# Designing a minibinder against a Planctomycetota arginine repressor

Target, an arginine repressor from Planctomycetota: MAATKVQRHRAIARLIAGAELHSQHELQRELAAQGIRTTQATLSRDLAELGVLKGAGGYRLQDGTPEPSGDALDALARRLLAGVEQAGNLVVLHTPPGQASALAVQLDRSSMRGVVGTIAGDDCVFVATRTASNAKELVRRLTVAASPARRKATA

Starting binder, a 63-residue minibinder: SRFERYRSAETRRYARRILEFMLEPARRAGLAERLDEETVERVLESARRNGSFDRLVARLRAS

The two are predicted to dock like this:
């Protein structure tokens, strides 16, 4: 299956979180094992766009967030959101294990237009919205908040 | 039934409405295999234990 940029970025983030990877060649090899072919040039741009840092322990995602204007939802989504799917007026959010409730609490507190309620499991949040348009706007906001910041990787 | 561990009839009614509210949009959009009843029940049990369910009930009562 051909990978999109979004799918490729998600795979990179997962690999970096799950293993100590110290070079673009290692990362490229691991992506190829998942059926994702890329070049060193493409991968270099991907890492820059994702804000990936390289330290003594290998690649890692930057944990820091821009100082938000007091919106804790955006900050948590940047840190915790692993995926988002829409089904009409239902939005399904994915998080690392044990983190779903924290995201759901901030979503409930955010006063997002049209959010009727949330249910958090261990690693997913089901969000019910009043209309499909409300769901679409929620997906857009969380996708923007969780998007890799354009930050130069620093060593 | 899978709702028997909820303590009150009111709480059980909200649990049922939550299932209907979540499942119907997913069914219409063709995501039913990822949100089958076993998966939803597992999520609701976690939500009961972590307080998410009680928070939703309070929100629905306030609206």
């Amino acid at each position: 299956m051909a990978a999109t940029k979004v799918q490729r970025h998600r795979a990179i983030a997962r690999l970096i979180a799950g293993a100590e990877l110290h070079s673009q060649h290692e990362l490229q090899r691991e992506l190829a094992a998942q059926g994702i072919r890329t070049t060193q040039a493409t991968l270099s741009r991907d890492l820059a766009e994702l804000g990936v840092l390289k330290g003594a322990g290998g690649y890692r995602l930057q944990d820091g967030t821009p100082e938000p204007s007091g919106d804790a939802l955006d900050a948590l989504a940047r840190r915790l959101l692993a995926g988002v799917e829409q089904a009409g007026n239902l939005v399904v959010l994915h998080t690392p294990p044990g983190q779903a409730s924290a995201l759901a609490v901030q979503l409930d507190r955010s006063s997002m237009r049209g959010v009727v309620g949330t249910i958090a499991g261990d690693d997913c949040v089901f969000v019910a919205t009043r209309t499909a348009s409300n769901a679409k706007e929620l997906v857009r906001r969380l996708t923007v908040a969780a998007s890799p910041a354009r930050r130069k990787a620093t060593a | 039934s899978r709702f028997e561990r909820y303590r009150s009839a009111e709480t059980r009614r909200y649990a049922r409405r939550i299932l209907e509210f979540m499942l119907e949009p997913a069914r219409r959009a063709g995501l039913a295999e990822r949100l089958d009843e076993e998966t939803v029940e597992r999520v609701l049990e976690s939500a009961r234990r972590n307080g998410s369910f009680d928070r939703l009930v309070a929100r629905l009562r306030a609206s």

The site was a largely hydrophobic sheet carrying L90, V92, I119, F126 and A128. Around it lay E85 and A87, the G121–D122 turn, and a helix bearing V105 and D108. Below, residues numbered 85 or higher belong to the target, and all lower numbers belong to the binder. Every structure was computed, and every effect on binding came from a calculated score rather than an experiment.

## The binder's loop and the arginines of helix 3

The first design was L35Y+A47H. L35, in the loop after helix 1, rested on target F126, while A47 in helix 2 only grazed I119 and A120. It ranked worse than the starting design, which remained the current lead. No reliable pose emerged, and either larger side chain may have crowded the sheet.

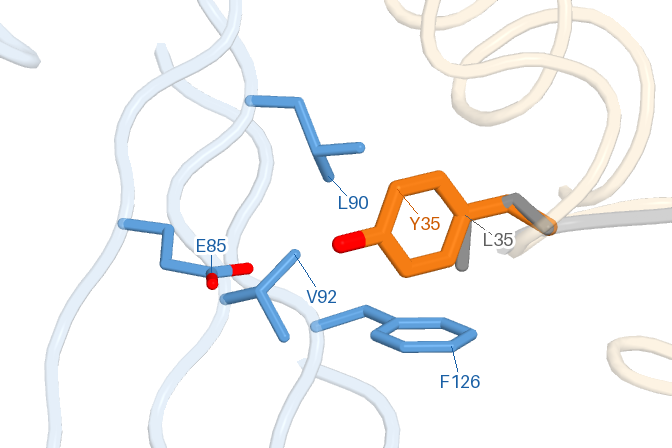
L35Y overlaid on the earlier pose near target L90, V92 and F126, with the old side chain gray, the new one orange and target residues blue. Only one of the repeated predictions is pictured each time, with dashes for its possible hydrogen bonds; the discussion ignores those that don't recur across predictions.

R34D+L35E+F53M+R59K changed L35 again, along with F53, which brushed I119, and two arginines. R34 formed a salt bridge with E85. R59 formed one with D108 and hydrogen-bonded to the backbone of V115 and V116. Computed binding went down, and the binder's placement was uncertain. Acids beside E85 and hydrophobic F126 were plausible liabilities, and lysine offers fewer hydrogen-bond donors than arginine.

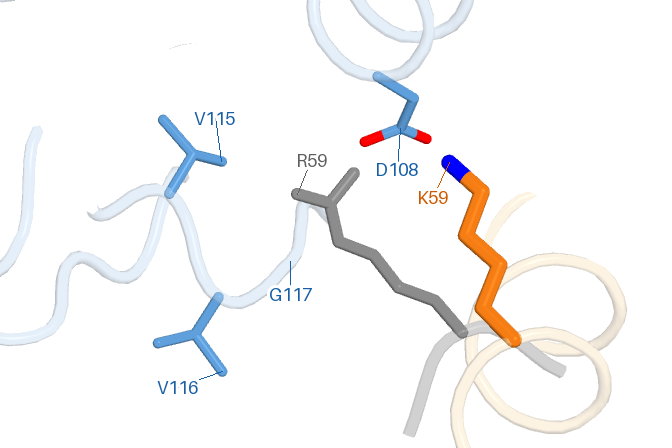
R59K overlaid on the earlier pose near target D108, V115, V116 and G117.

R34N+R59I replaced just those partners of E85 and D108. This design was inferior by the score and had no dependable pose. Neither new residue could form a salt bridge, which probably contributed.

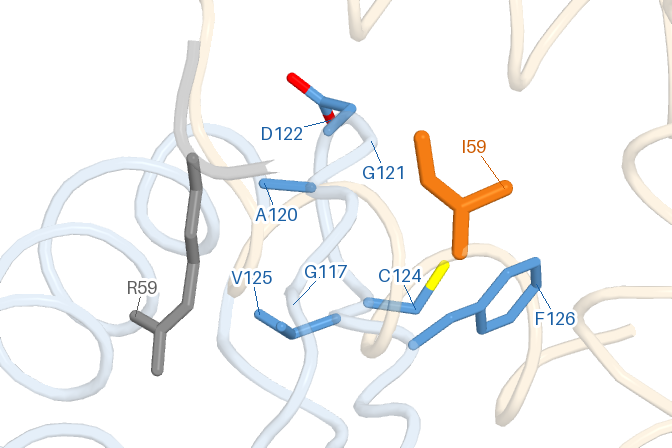
R59I overlaid on the earlier pose, with target G117, A120, C124 and F126 among the residues drawn.

In M22I+R28T+L35M+N50V, the old M22 lay across L90, I119, F126 and A128, and R28 scarcely reached N89. L35 met F126, and N50 hydrogen-bonded to the A120 backbone. The combination was predicted to weaken binding. Its geometry was unresolved, but isoleucine might have fitted the sheet poorly, and valine's side chain cannot hydrogen-bond.

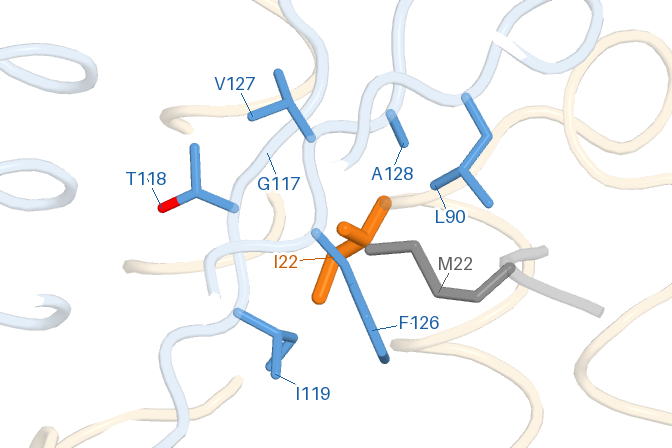
M22I overlaid on the earlier pose near target L90, I119, F126 and A128.

R55A+R59A shortened both arginines that paired with D108, of which R55 also leaned on V105. It was expected to be a weaker binder, and the model could not place it with confidence. Leaving D108 without either partner was a likely cause.

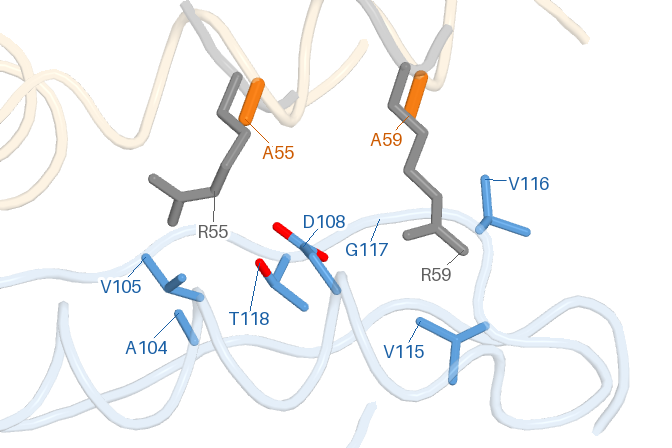
R55A and R59A overlaid on the earlier pose near target V105, D108, V115 and V116.

## The sheet face and the turn beside it

M22F+P25Q+L31M+S46E changed M22 on the sheet and P25, which was just within reach of A87, N89 and L90. It also changed L31, against A87, and S46, against G121. Computed binding rose sharply, and this became the current lead.

F22 covered L90, I119 and F126, Q25 met L90, and M31 reached E85 as well as A87. E46 added a hydrogen bond to the D122 backbone, while binder I18 lost touch with I119. The larger side chains plausibly covered more of the site, though no single mutation could be credited.

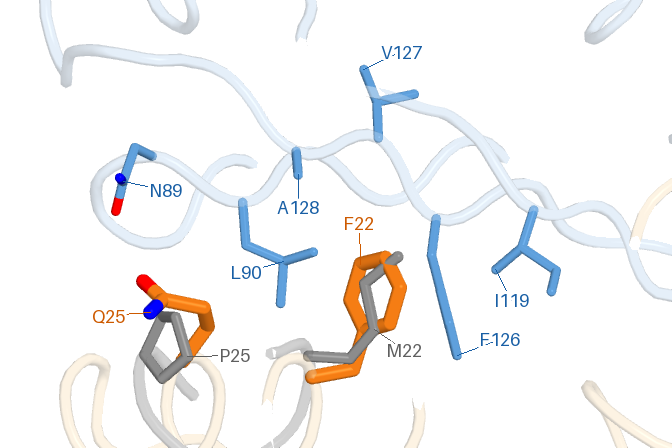
M22F and P25Q near target N89, L90, I119 and F126, with the old binder overlaid on the new pose.

F21H+V43I altered F21, which sat on A128, and V43, which sat on C124 and F126. It ranked worse than the current lead. I43 kept valine's partners, but H21 made no lasting contact. Binder L19 and M31 picked up I119 and V92, while Q25 and V40 lost L90 and F126. The more polar histidine may have suited the hydrophobic patch less well.

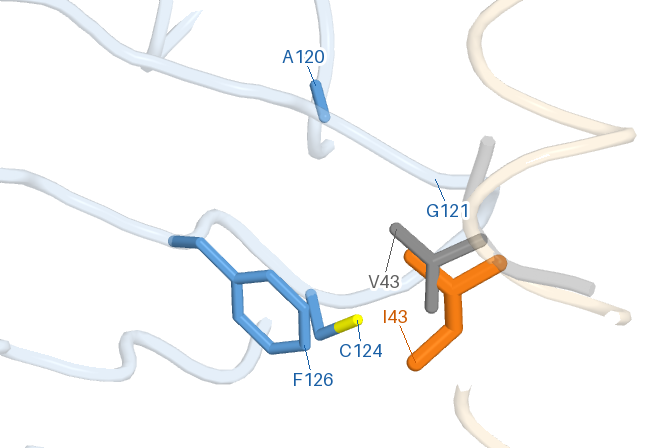
V43I beside target G121, C124 and F126.

V43N+L56F revisited the valine on C124 and F126 and changed L56, which lay over G117 and I119. It was far superior by the score and took over as the current lead.

N43 hydrogen-bonded to the backbone of I119, G121 and C124 while still touching F126. F56 spread across V116 through I119 and reached A128. Elsewhere, F21 gained N89 and S52 bonded to the T118 backbone. An amide can both donate and accept hydrogen bonds, which suits exposed backbone at a turn, but the wider coverage at 56 could equally have explained the gain.

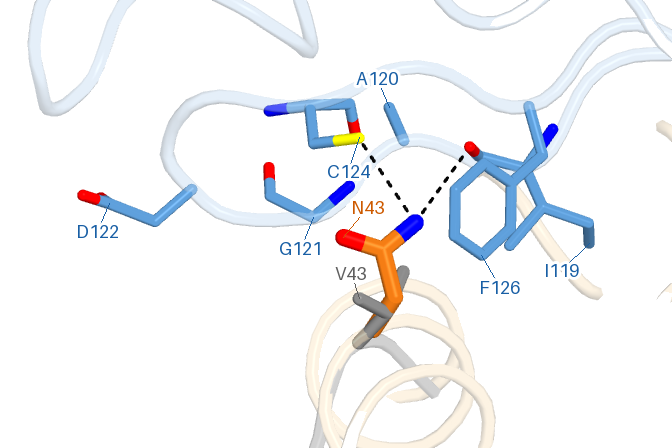
V43N beside target I119, G121, C124 and F126.

T39V+F56M then replaced that broadly packed phenylalanine, together with T39, which had no persistent target contact. The pair was predicted to strengthen binding and was carried forward as the current lead. V39 also stayed clear of the target, and M56 touched only G117, T118 and I119. The contacts did not explain the improvement, although a flexible methionine might have settled more easily against the strand.

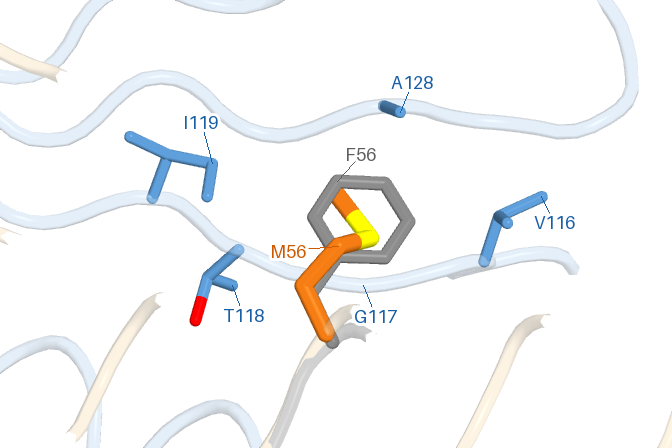
F56M beside target V116, G117, T118, I119 and A128.

## Around N89, I119 and A120

Q25R+L44N changed Q25, which by now touched N89 and L90 and hydrogen-bonded to the N89 backbone, and L44, which packed against I119. It was expected to be a much weaker binder. No trustworthy pose was found. Asparagine may have been too polar beside I119, or arginine too long for glutamine's bond.

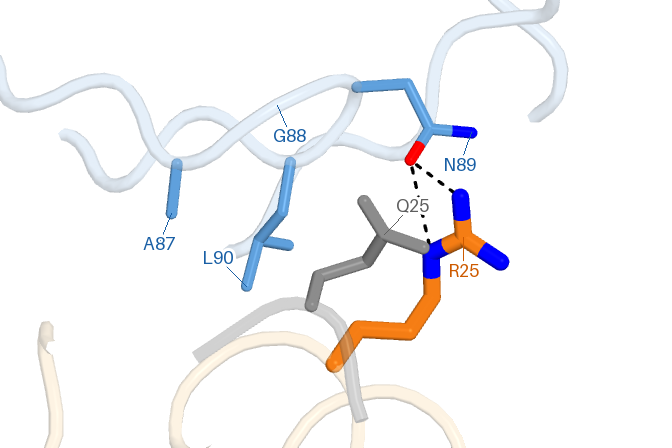
Q25R beside target A87, G88, N89 and L90.

L44M+S52I paired another change at that I119 contact with one at S52, which hydrogen-bonded to the backbone of T118 and A120. It ranked far worse, with no settled binding mode. Isoleucine lacks serine's hydroxyl and needs more room, so it was a reasonable suspect, though L44M was not cleared.

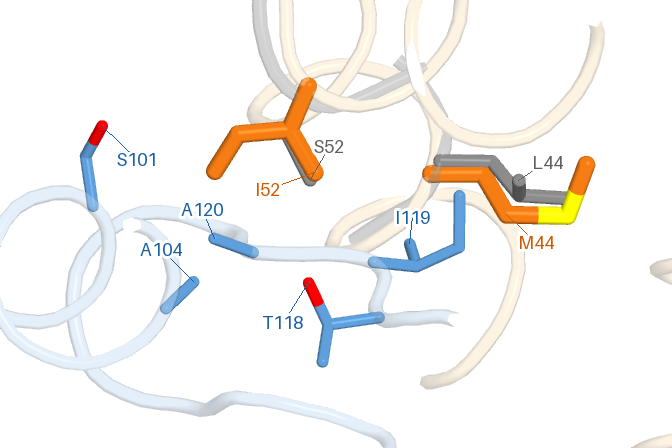
S52I and L44M overlaid on the earlier pose near target T118, I119 and A120.

F22M+V40I+N43V+E46Q involved F22 in the middle of the sheet, V40 on F126, N43 with its backbone bonds, and E46 against G121. Computed binding was essentially unchanged, so the current lead stayed.

M22 still covered L90, I119 and F126, I40 kept F126, and F21 gained L90. V43 packed against C124 and F126 without hydrogen bonds, while Q46 bonded to the D122 backbone. The A47–A120 backbone bond and the M56–T118 contact disappeared. Neither F22 nor N43 was therefore indispensable in this setting, perhaps because the new contacts compensated.

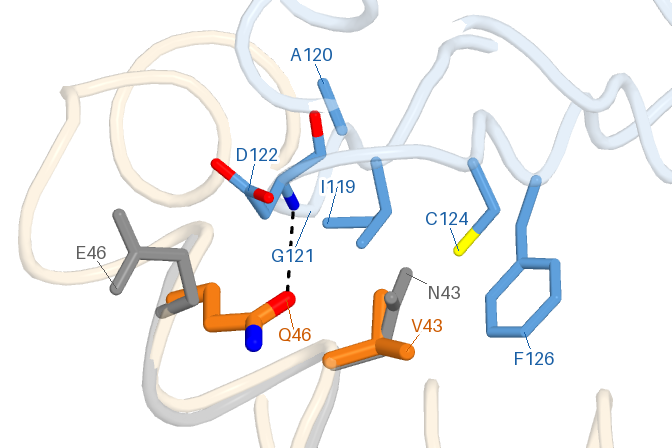
N43V and E46Q near target G121, D122, C124 and F126, with the old binder overlaid on the new pose.

L35I+E46D+N50A+M56L altered the contacts of L35 with F126, E46 with G121, N50 with the A120 backbone, and M56 with G117 through I119. This design was markedly inferior by the score and could not be placed reliably. Alanine's inability to keep N50's hydrogen bond was one possible cause, and a shorter acid near D122 was another. Leucine had occupied position 56 in earlier designs with defined poses.

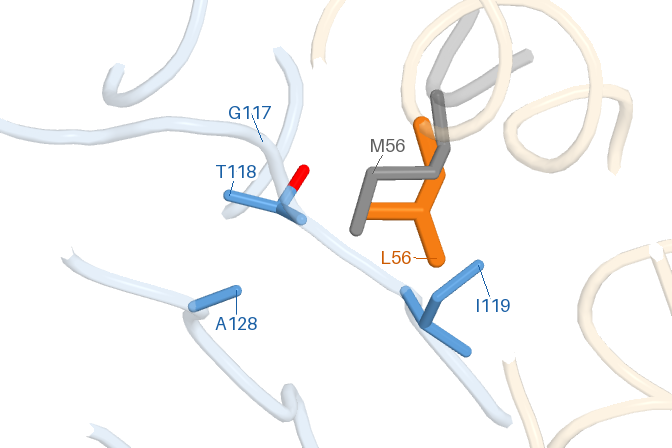
M56L overlaid on the earlier pose near target G117, T118, I119 and A128.

## The margins of the site, from A87 to D108

F21M+R59L replaced F21, resting on N89 and A128, and R59, which bridged to D108 and hydrogen-bonded to the backbone of D108, V115 and V116. Computed binding fell steeply, and the pose was uncertain. Leucine could supply none of those polar interactions, and losing the aromatic ring may have added to the cost.

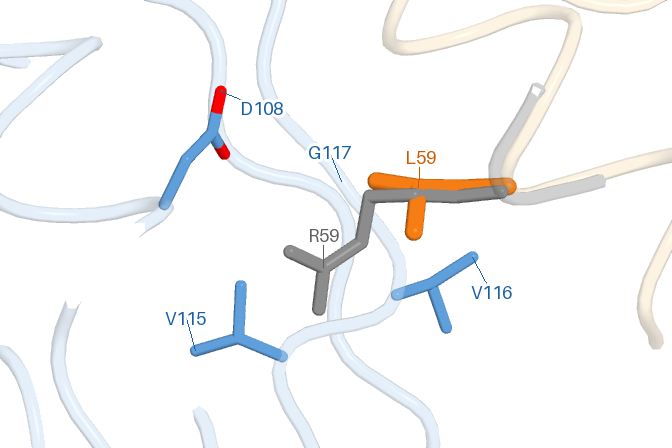
R59L overlaid on the earlier pose near target D108, V115, V116 and G117.

L19Y+V40I+N43T+E46Q changed L19, which had no regular target contact, along with V40 on F126 and N43 and E46 at the turn. It ranked about level with the current lead and did not replace it.

Y19 stayed off the target, I40 and T43 touched F126, and Q46 again bonded to the D122 backbone. N43's hydrogen bonds were gone, as were the F22–A128, A47–A120 and M56–T118 contacts. Both designs that tolerated losing N43 carried V40I+E46Q, so those mutations may have offset the loss.

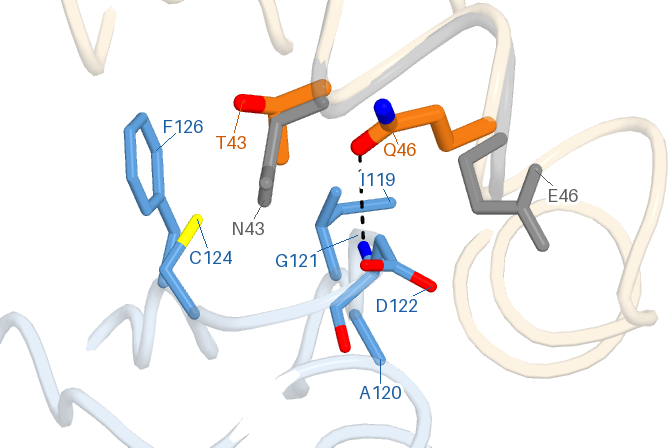
N43T and E46Q beside target G121, D122, C124 and F126.

F21L+A29L+N50H+R59A changed F21 on N89 and A128, A29 on A87, N50 at the A120 backbone, and R59 at D108. It was predicted to weaken binding greatly, and the binder adopted a different pose. L29 reached both A87 and F126, but L21 had no stable contact, H50 only skimmed R109, and A59 merely touched V116. Losing polar anchors probably let the binder shift, and the bulkier L29 may have pushed it too.

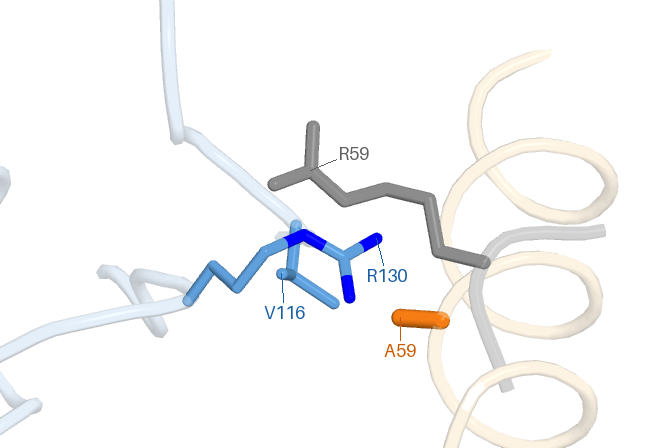
R59A near target V116 and R130, with the old binder overlaid on the new pose.

F53L+R55I+M56Y+R59V remodelled helix 3, where F53 met I119, M56 lay along G117 through I119, and both arginines paired with D108. It ranked much worse and yielded no credible pose. As with R55A+R59A, both salt bridges were ruled out, which was a likelier cause than size alone at 56, where phenylalanine had fitted.

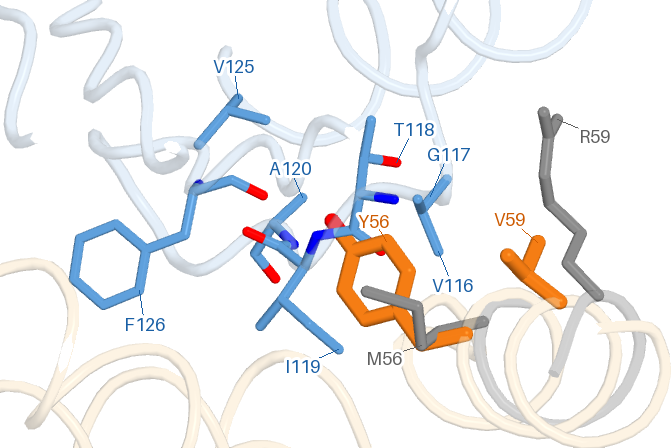
M56Y and R59V overlaid on the earlier pose near target V116, G117, T118 and I119.

## What the target favored

The best design overall was the lead established by T39V+F56M. Relative to the start it carried M22F+P25Q+L31M+T39V+V43N+S46E+L56M, ranked far better, and had a confidently predicted interface.

Final binder: SRFERYRSAETRRYARRILEFFLEQARRAGMAERLDEEVVERNLEEARRNGSFDRMVARLRAS

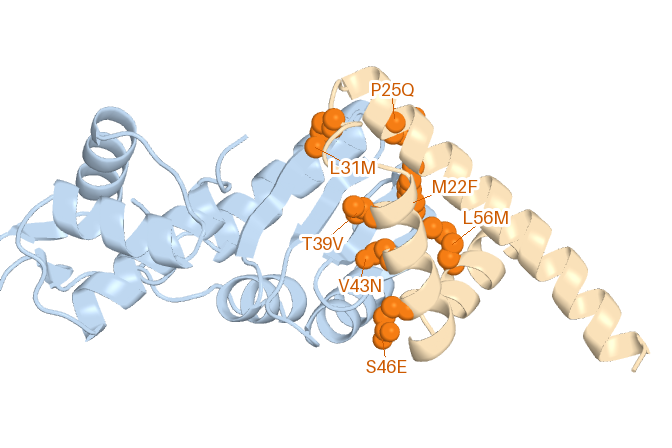
The whole final complex, with the target pale blue, the binder pale orange and side chains that differ from the start as orange spheres.

The predictions favored a hydrophobic center over target L90, I119, F126 and A128. Binder position 22 accepted phenylalanine or methionine, supported by F21, L35, L44, F53 and valine or isoleucine at 40. Methionine at 56, along G117 through I119, featured in the best combination.

Around that center, they favored polar side chains that reached target backbone: Q25 at N89, N50 at A120, and S52 at T118 and A120. At the turn, N43 with E46 ranked about the same as valine or threonine at 43 with I40 and Q46. Arginines suited the acidic margins, with R34 facing E85 and both R55 and R59 facing D108.

The changes to avoid, by these predictions, were removing those arginines, especially R59, and replacing F21, L35, L44, N50 or S52. Every design that did so ranked worse, but each carried more than one mutation, so the evidence was firmest where the pattern recurred, at positions 21, 35, 50 and 59.